Engineer: The chemical problem is a mixed surface. The target is bacterial NADH-quinone oxidoreductase subunit E, part of respiratory complex I, and the site puts greasy and aromatic side chains right beside arginines and lysines. A binder has to cover the first and satisfy the second.
Target sequence: MSKADLANILSVDAVEEINVWIKKYPSNRKRSAIIPALTIAQEELGYLATKTMDAVADYLEIPHIAAYEVATFYSMFALEPQGKHVISLCTNVSCMLAGSEELKQWFHDELGITPGETSDDGRITLKEVECLAACGGAPMLEVDKQYHENLDVTKLAHLIKELP
Starting binder sequence: SRRDEELLEEFLRRLREETREFERELEELRRRGELRRGNRAFLKRFLRRVMELFAEYAARVEEDEYYDRIERLFYRAFEEGVEKYRRAR

Here is the predicted structure of the unmutated complex.
Amino acid sequence: MSKADLANILSVDAVEEINVWIKKYPSNRKRSAIIPALTIAQEELGYLATKTMDAVADYLEIPHIAAYEVATFYSMFALEPQGKHVISLCTNVSCMLAGSEELKQWFHDELGITPGETSDDGRITLKEVECLAACGGAPMLEVDKQYHENLDVTKLAHLIKELP
Amino acid sequence: SRRDEELLEEFLRRLREETREFERELEELRRRGELRRGNRAFLKRFLRRVMELFAEYAARVEEDEYYDRIERLFYRAFEEGVEKYRRAR
């Protein structure tokens, strides 16, 4: 069951690469291949859906919860589809005082998303971060590694509208 | 065992060498401005080296205690590498 499920989710090449890793470990320690297996799956699919993590766990003969624990513990793994643009909104105290909550409300009201979510059209993933290492530019956010400072909802609306 | 203890010590030494080389190259790429547009191939190469190093020692260690210690060191190095890369960008 689990072997057929993984083959339905990942390409033949990805499954074979996972097999190479599994063979490197003692037969009673297949779980040690969990990091390479999840990495390979995420590289091919962009994120780790629950069914993907379950299929990997079945393939390694470990409980589903074990794969979920690894995927949630290590910061490299994405458990939700990543939007075309990833927006990190600064919500530290300085940004809150300067109005970041209004920006957060704008995302909710206009795009139907809160931090951790991706818009229905697949364009925008919103995240919260405590610090963007920018001084004095609150409220600010990062769009695809570019900082945008001194925002208000009008400027935010224009910024989002102009994204491809 | 003494054999497994020596394997753990060797793993630690090689892991430190890989991490130091990664940090050195990461700083060079940062200084040149080459990290800005997501030089993820560099990170992927490091993570693969660390995974391969772990696999090498996982195949040789016999006692569960030492296996688990090597595995924990691997997980720590893996996550720390990702974090260092993210902070340097």
What meets what at the outset?

Analyst: The binder's second and third helices do most of the work. Helix 2 runs over the target's W21, Y25 and P36, with R48, M51, E52, F54, A55 and A58. Helix 3 sets D64, Y67, D68 and E71 near target R29, R31 and S32, then F74, Y75, F78 and V82 near target I35, Y74 and M76. Every structure and every outcome we discuss is computed by a model; none is a laboratory measurement.

Engineer: The first step is the swap E52F. E52 sits on helix 2, against target W21. Would this likely compromise the binder's hold on the target?

Analyst: Yes, likely compromising it, and by a wide margin. The model can't settle on a reliable placement for F52, so there are no new contacts to read. A bulky, uncharged ring may simply not suit this spot. E52 stays.

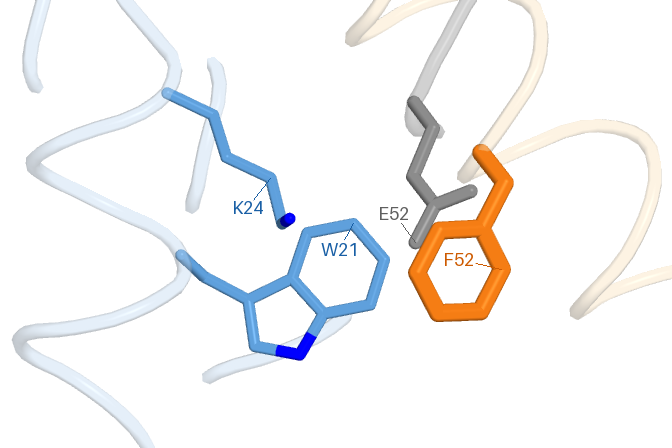
E52F beside target W21 and K24, with the old side chain in gray, the new one in orange and the target's residues in blue. In every panel, a dashed line is a polar contact in that particular model; the discussion ignores those that don't recur across predictions.

Engineer: Next come two swaps together on helix 3, G81A and V82I. G81 has no steady contact with the target, and V82 rests on target M76. Does the double variant show enhanced affinity over the best design so far?

Analyst: Yes, predicted affinity is enhanced, and both swaps are carried forward. I82 now leans on target Y74, and A81 still touches nothing steadily. Elsewhere, R36 gains a hydrogen bond to target Y147 and E79 reaches target F73, while R48 loses its packing against W21, Y75 its packing against Y74, and E79 its hydrogen bond to the backbone of S75. The larger isoleucine may cover more greasy surface, but the two swaps can't be separated.

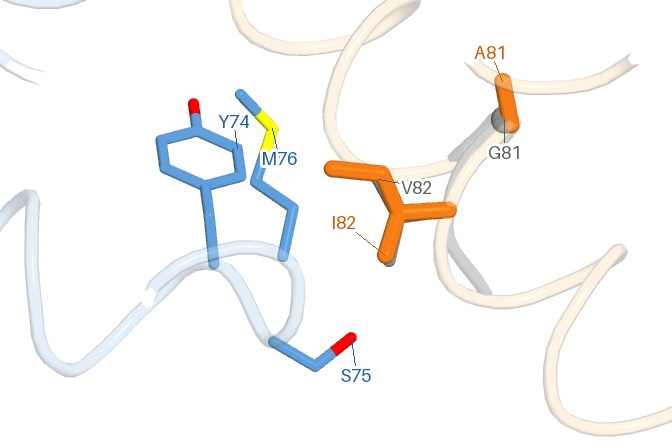
G81A and V82I near target Y74, S75 and M76, with the old binder laid onto the new pose.

Engineer: Now E52W with Y75I. E52 still lies against target W21, and Y75, on helix 3, covers target I35. What consequence does the pair have for binding?

Analyst: Binding is predicted to become much weaker, so neither swap is kept. Again the model finds no dependable pose. That fits the idea that a large ring is unwelcome at 52, but Y75I could share the blame.

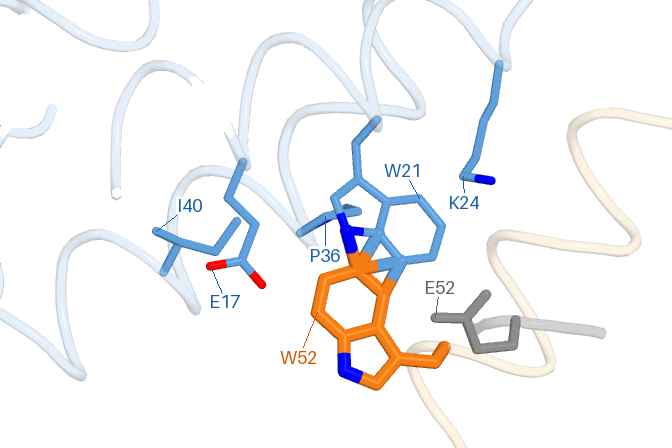
E52W near target E17, W21, K24, P36 and I40.

Engineer: Then R48E and M51Y, both on helix 2. R48 now only grazes target W21, while M51 sits against W21 and P36. Is the interaction likely to be reinforced?

Analyst: No, it is likely undermined, and severely. The best design so far stands. Neither new side chain gets a trustworthy position. In the starting design R48 pairs with target E17, so a negative charge at 48 could be repelled there, though M51Y may be just as responsible.

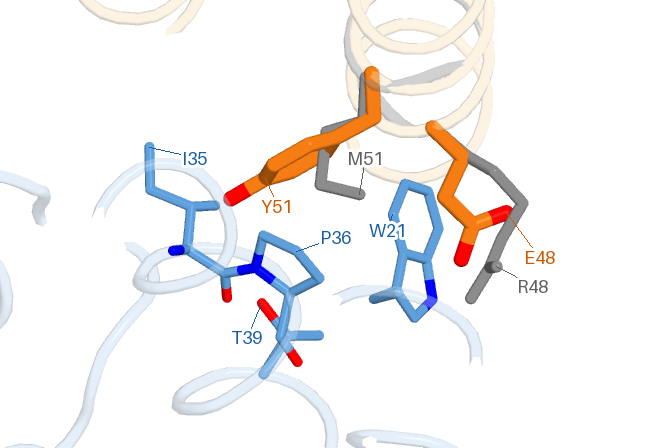
R48E and M51Y near target W21, I35, P36 and T39, with the variant laid onto the earlier design's pose.

Engineer: A subtler one: D68E, on helix 3. D68 forms a salt bridge with target R29. Does the binder attach better than before?

Analyst: No, it is expected to attach less well, so D68 remains. E68 loses the salt bridge and only brushes target R31, and R36 drops its hydrogen bond to target Y147. The charge is the same, so the extra length is the likely problem.

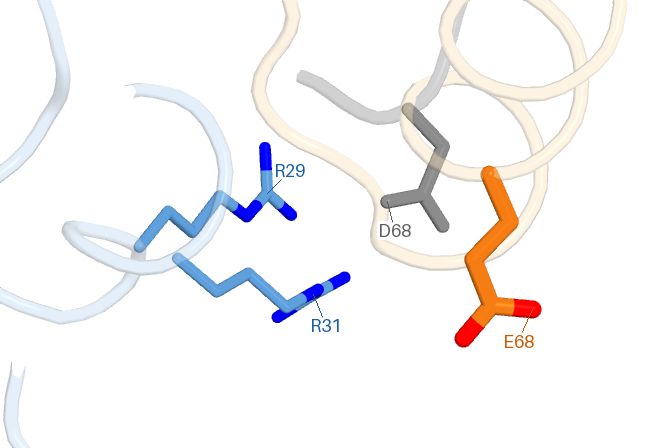
D68E near target R29 and R31.

Engineer: Back to position 52 with E52D. The glutamate lies against target W21. Would the shorter acid likely compromise the hold?

Analyst: Unlikely; the hold probably stays about the same, and E52 is retained. D52 makes only light contact with W21, but R48 now settles against that tryptophan. That may make up for the shorter side chain.

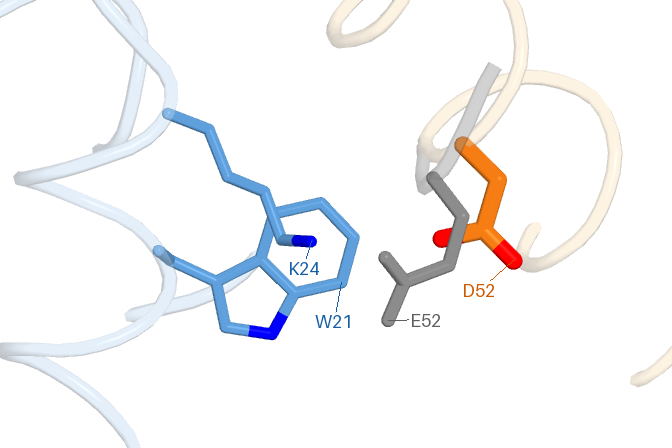
E52D near target W21 and K24.

Engineer: The next step is F74Y on helix 3. F74 sits on target I35. Does the variant show enhanced affinity over the best design so far?

Analyst: Yes, enhanced by prediction, and Y74 is carried forward. Oddly, the contacts look thinner: the binder's Y74 just skims target I35 and P36, and R36 loses its hydrogen bond to target Y147. The contacts don't explain the gain.

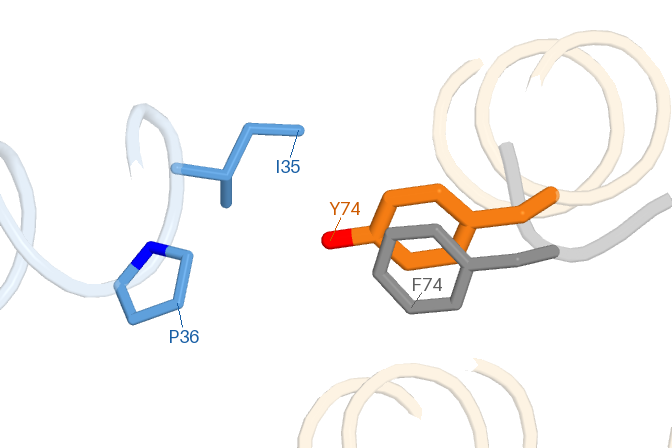
F74Y near target I35 and P36.

Engineer: G38N, in the loop before helix 2. G38 comes only lightly near target K145. What consequence does the swap have for binding?

Analyst: None to speak of; predicted binding is about unchanged, and G38 stays. N38 has no steady contact with the target. Little was at stake here, which probably explains the flat result.

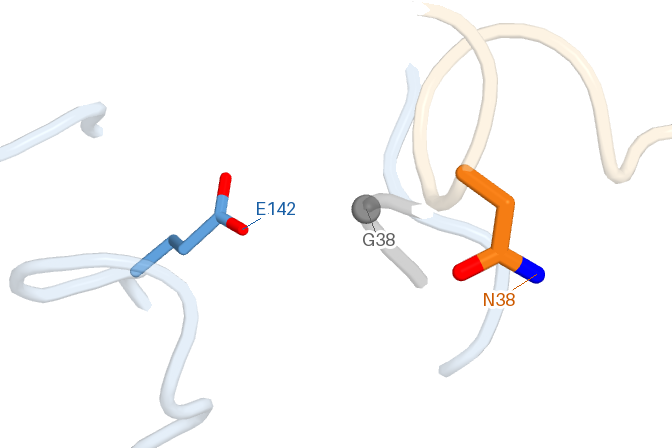
G38N near target E142.

Engineer: Two swaps again: A58S on helix 2 and E71L on helix 3. A58 rests on target Y25. E71 has a salt bridge with target R31 and a hydrogen bond to S32. Is the interaction likely to be reinforced?

Analyst: No, likely undermined, and heavily; both are dropped. S58 keeps Y25, and its backbone hydrogen-bonds to target R29, as do those of V61 and E62. The binder's Y74 also packs against I35. But L71 merely skims R31, Y67 leaves target P26, and D68 loses its salt bridge with R29. Leucine can't pair with an arginine's charge, which may be what hurts, though A58S came along too.

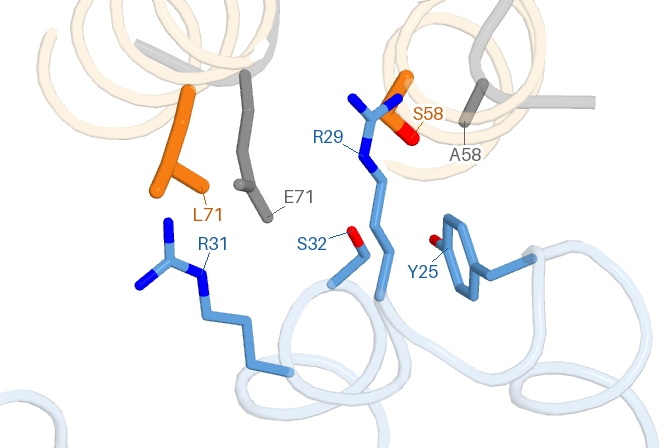
A58S and E71L near target Y25, R29, R31 and S32.

Engineer: Y67L, alone, on helix 3. Y67 covers target P26 and R29 and hydrogen-bonds to S32. Does the binder attach better afterwards?

Analyst: No, much less well, according to the model, so Y67 is kept. L67 holds on to R29 but loses P26 and S32. E71 picks up a salt bridge with R29, evidently not enough to compensate. Leucine has neither the ring nor the hydroxyl, and this is a single swap, so the loss belongs to position 67.

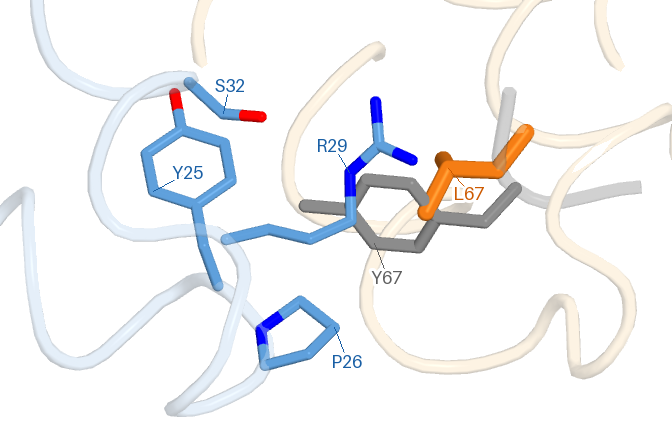
Y67L near target P26, R29 and S32, with Y25 alongside.

Engineer: E71P and I82V, both on helix 3. E71 still bridges to target R31 and bonds to S32; I82 lies on target Y74. Would the pair likely compromise the hold?

Analyst: Yes, likely compromising it badly, so neither is adopted. The model offers no reliable arrangement for either new residue. Proline tends to break a helix, which makes it the natural suspect, but I82V isn't cleared.

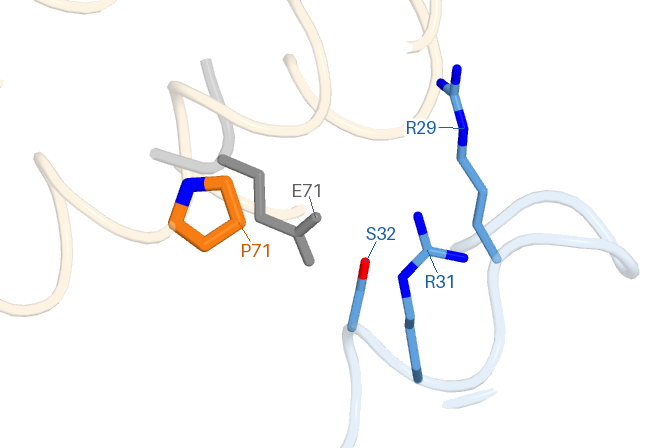
E71P near target R29, R31 and S32.

Engineer: M51A on helix 2 with Y75G on helix 3. M51 covers target W21 and P36. Y75 packs against I35, and its backbone hydrogen-bonds to target Y74. Does this variant show enhanced affinity?

Analyst: No, strongly diminished in the prediction; the best design so far is unchanged. A51 keeps W21 but not P36, G75 only grazes target Y74, and the whole pose shifts. The binder's Y74 gains I35, while E79 loses F73 and I82 loses target Y74. Both swaps strip away bulk, a likely cause, but the shares can't be told apart.

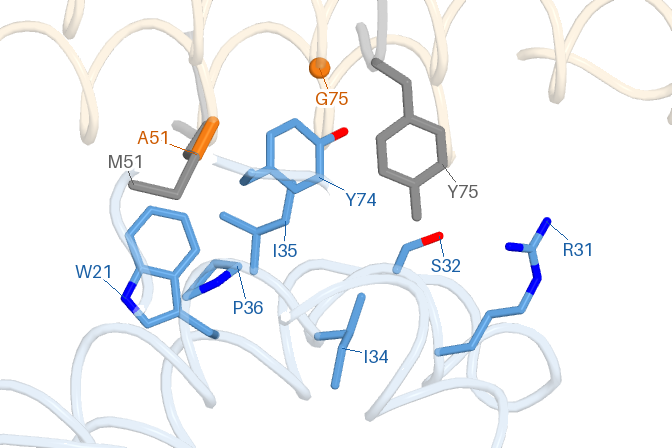
M51A and Y75G near target W21, R31, S32, I34, I35, P36 and Y74.

Engineer: E79Y, on helix 3. E79 lies against target F73. What consequence does this have for binding?

Analyst: Binding is predicted to become stronger, and Y79 is carried forward. It covers both F73 and Y74 of the target, and L47 now reaches target M76. An aromatic ring probably suits this aromatic patch better than a charged acid does.

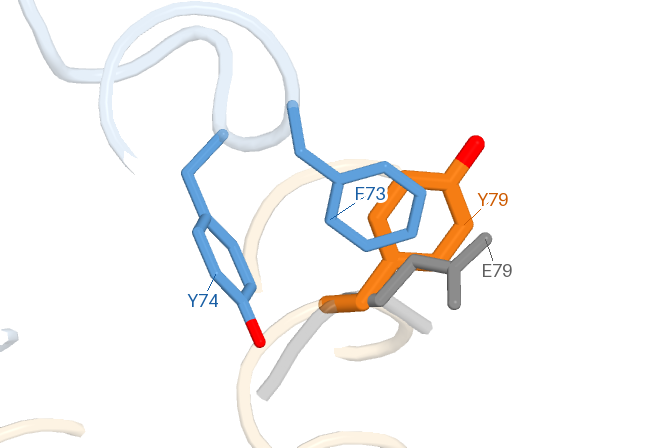
E79Y near target F73 and Y74.

Engineer: R86E, near the end of helix 3. R86 only brushes target S75. Is the interaction likely to be reinforced by reversing the charge?

Analyst: No, likely left about as is, and R86 remains. E86 brushes S75 just as lightly. With so slight a contact, the charge here seems to matter little.

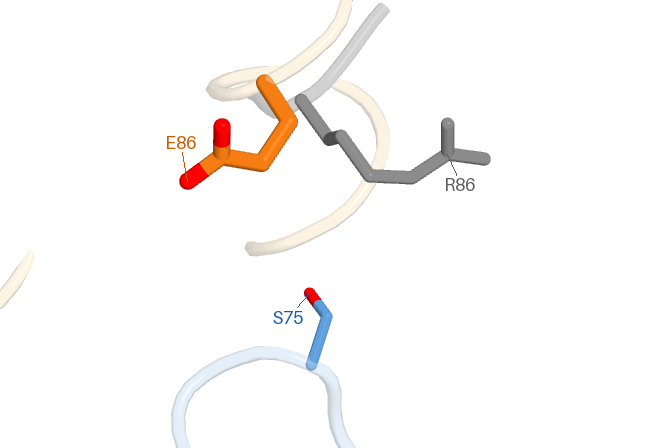
R86E near target S75.

Engineer: R36S with Y75K. R36, in the loop before helix 2, packs against target L132 and Y147; its side chain bonds to the backbone of L132, and its own backbone bonds to Y147. Y75 still covers I35, with its backbone bonded to target Y74. Does the binder attach better?

Analyst: No, about as before in the model's view, so neither swap is taken up. S36 loses all steady contact, yet K75 keeps both of Y75's interactions. Lysine's long carbon chain can plausibly cover I35. R36's contacts look expendable, unless K75 is quietly offsetting their loss.

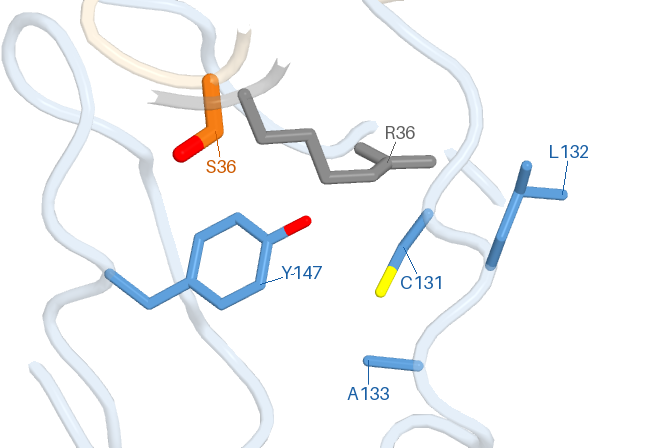
R36S near target C131, L132, A133 and Y147.

Engineer: F78Y, on helix 3. F78 packs against target I35, Y74 and M76. Would adding the hydroxyl likely compromise the hold?

Analyst: Unlikely; the hold probably stays about the same, and F78 is kept. Y78 retains I35 and Y74 but gives up M76, which L43 and K44 now cover. Y75's backbone loses its hydrogen bond to target Y74. Keeping the ring is probably what preserves the fit.

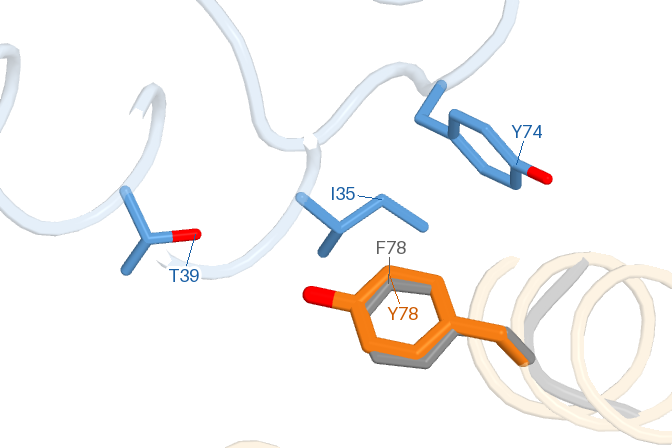
F78Y near target I35, T39 and Y74, with the old binder laid onto the new pose.

Engineer: R37I, in the same loop as R36. R37 makes faint contact with target K145 and Y147. Does the variant show enhanced affinity?

Analyst: No, predicted affinity is comparable, and R37 stays. I37 lightly touches E142, K145, Q146 and Y147. Faint contacts replace faint contacts, so a flat result is unsurprising.

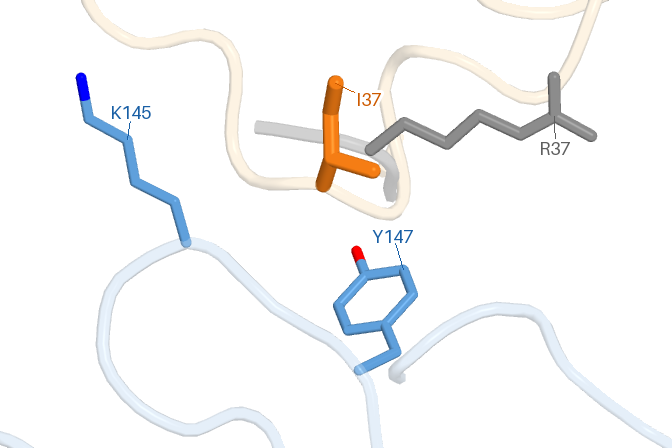
R37I near target K145 and Y147.

Engineer: And R40D, early in helix 2, where R40 just grazes target K145. What consequence does it have for binding?

Analyst: None expected; binding is about unchanged, and R40 is kept. An aspartate could in principle pair with K145, but D40 makes no steady contact at all.

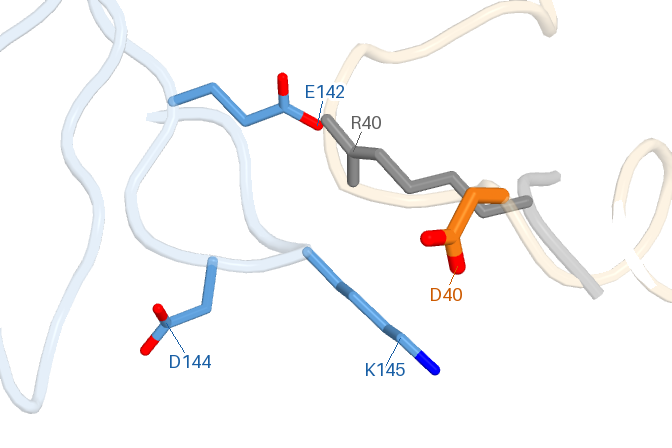
R40D near target E142, D144 and K145.

Engineer: So which design comes out on top, and what does this target want?

Analyst: The best overall carries G81A, V82I, F74Y and E79Y, and is predicted to bind far better than the start.
Final binder sequence: SRRDEELLEEFLRRLREETREFERELEELRRRGELRRGNRAFLKRFLRRVMELFAEYAARVEEDEYYDRIERLYYRAFYEAIEKYRRAR

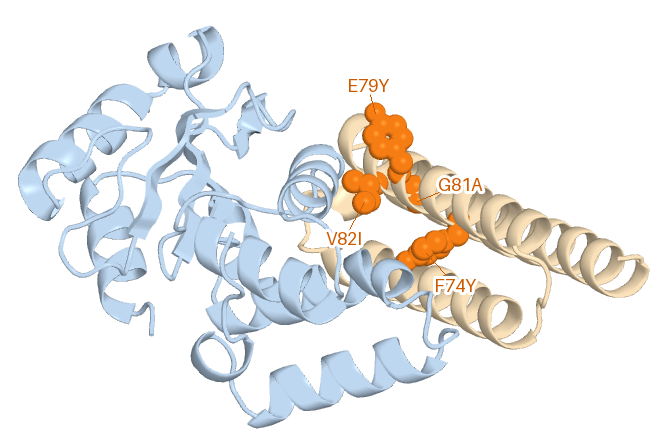
The whole final complex, with the target in pale blue, the binder in pale orange and the side chains that differ from the start as orange spheres.

Analyst: The predictions favor a binder that matches each part of the surface. Near target R29 and S32, they favor a tyrosine at 67 and an aspartate at 68; leucine and the longer glutamate each fare worse on their own. E71 belongs to the same polar cluster, and leucine or proline there goes with large losses, though always alongside another swap.

Over the greasy stretch, keep rings at 74, 78 and 79. Tyrosine is favored at 74 and 79, while 78 accepts either phenylalanine or tyrosine. Isoleucine at 82 is a reasonable choice, but its gain came with G81A. Keep M51 and avoid stripping bulk from 51 and 75 together; lysine at 75 looks tolerable.

Against W21, position 52 favors a small acid, either glutamate or aspartate. Avoid phenylalanine there, and probably tryptophan. Be wary of a negative charge at 48, though that was only tried alongside M51Y.

The edge around K145 matters less: swaps at 37, 38 and 40 change little, as does R86E near S75. D64 faces R29 and E83 bonds to S75 in the final model, but neither was varied, so their importance remains open.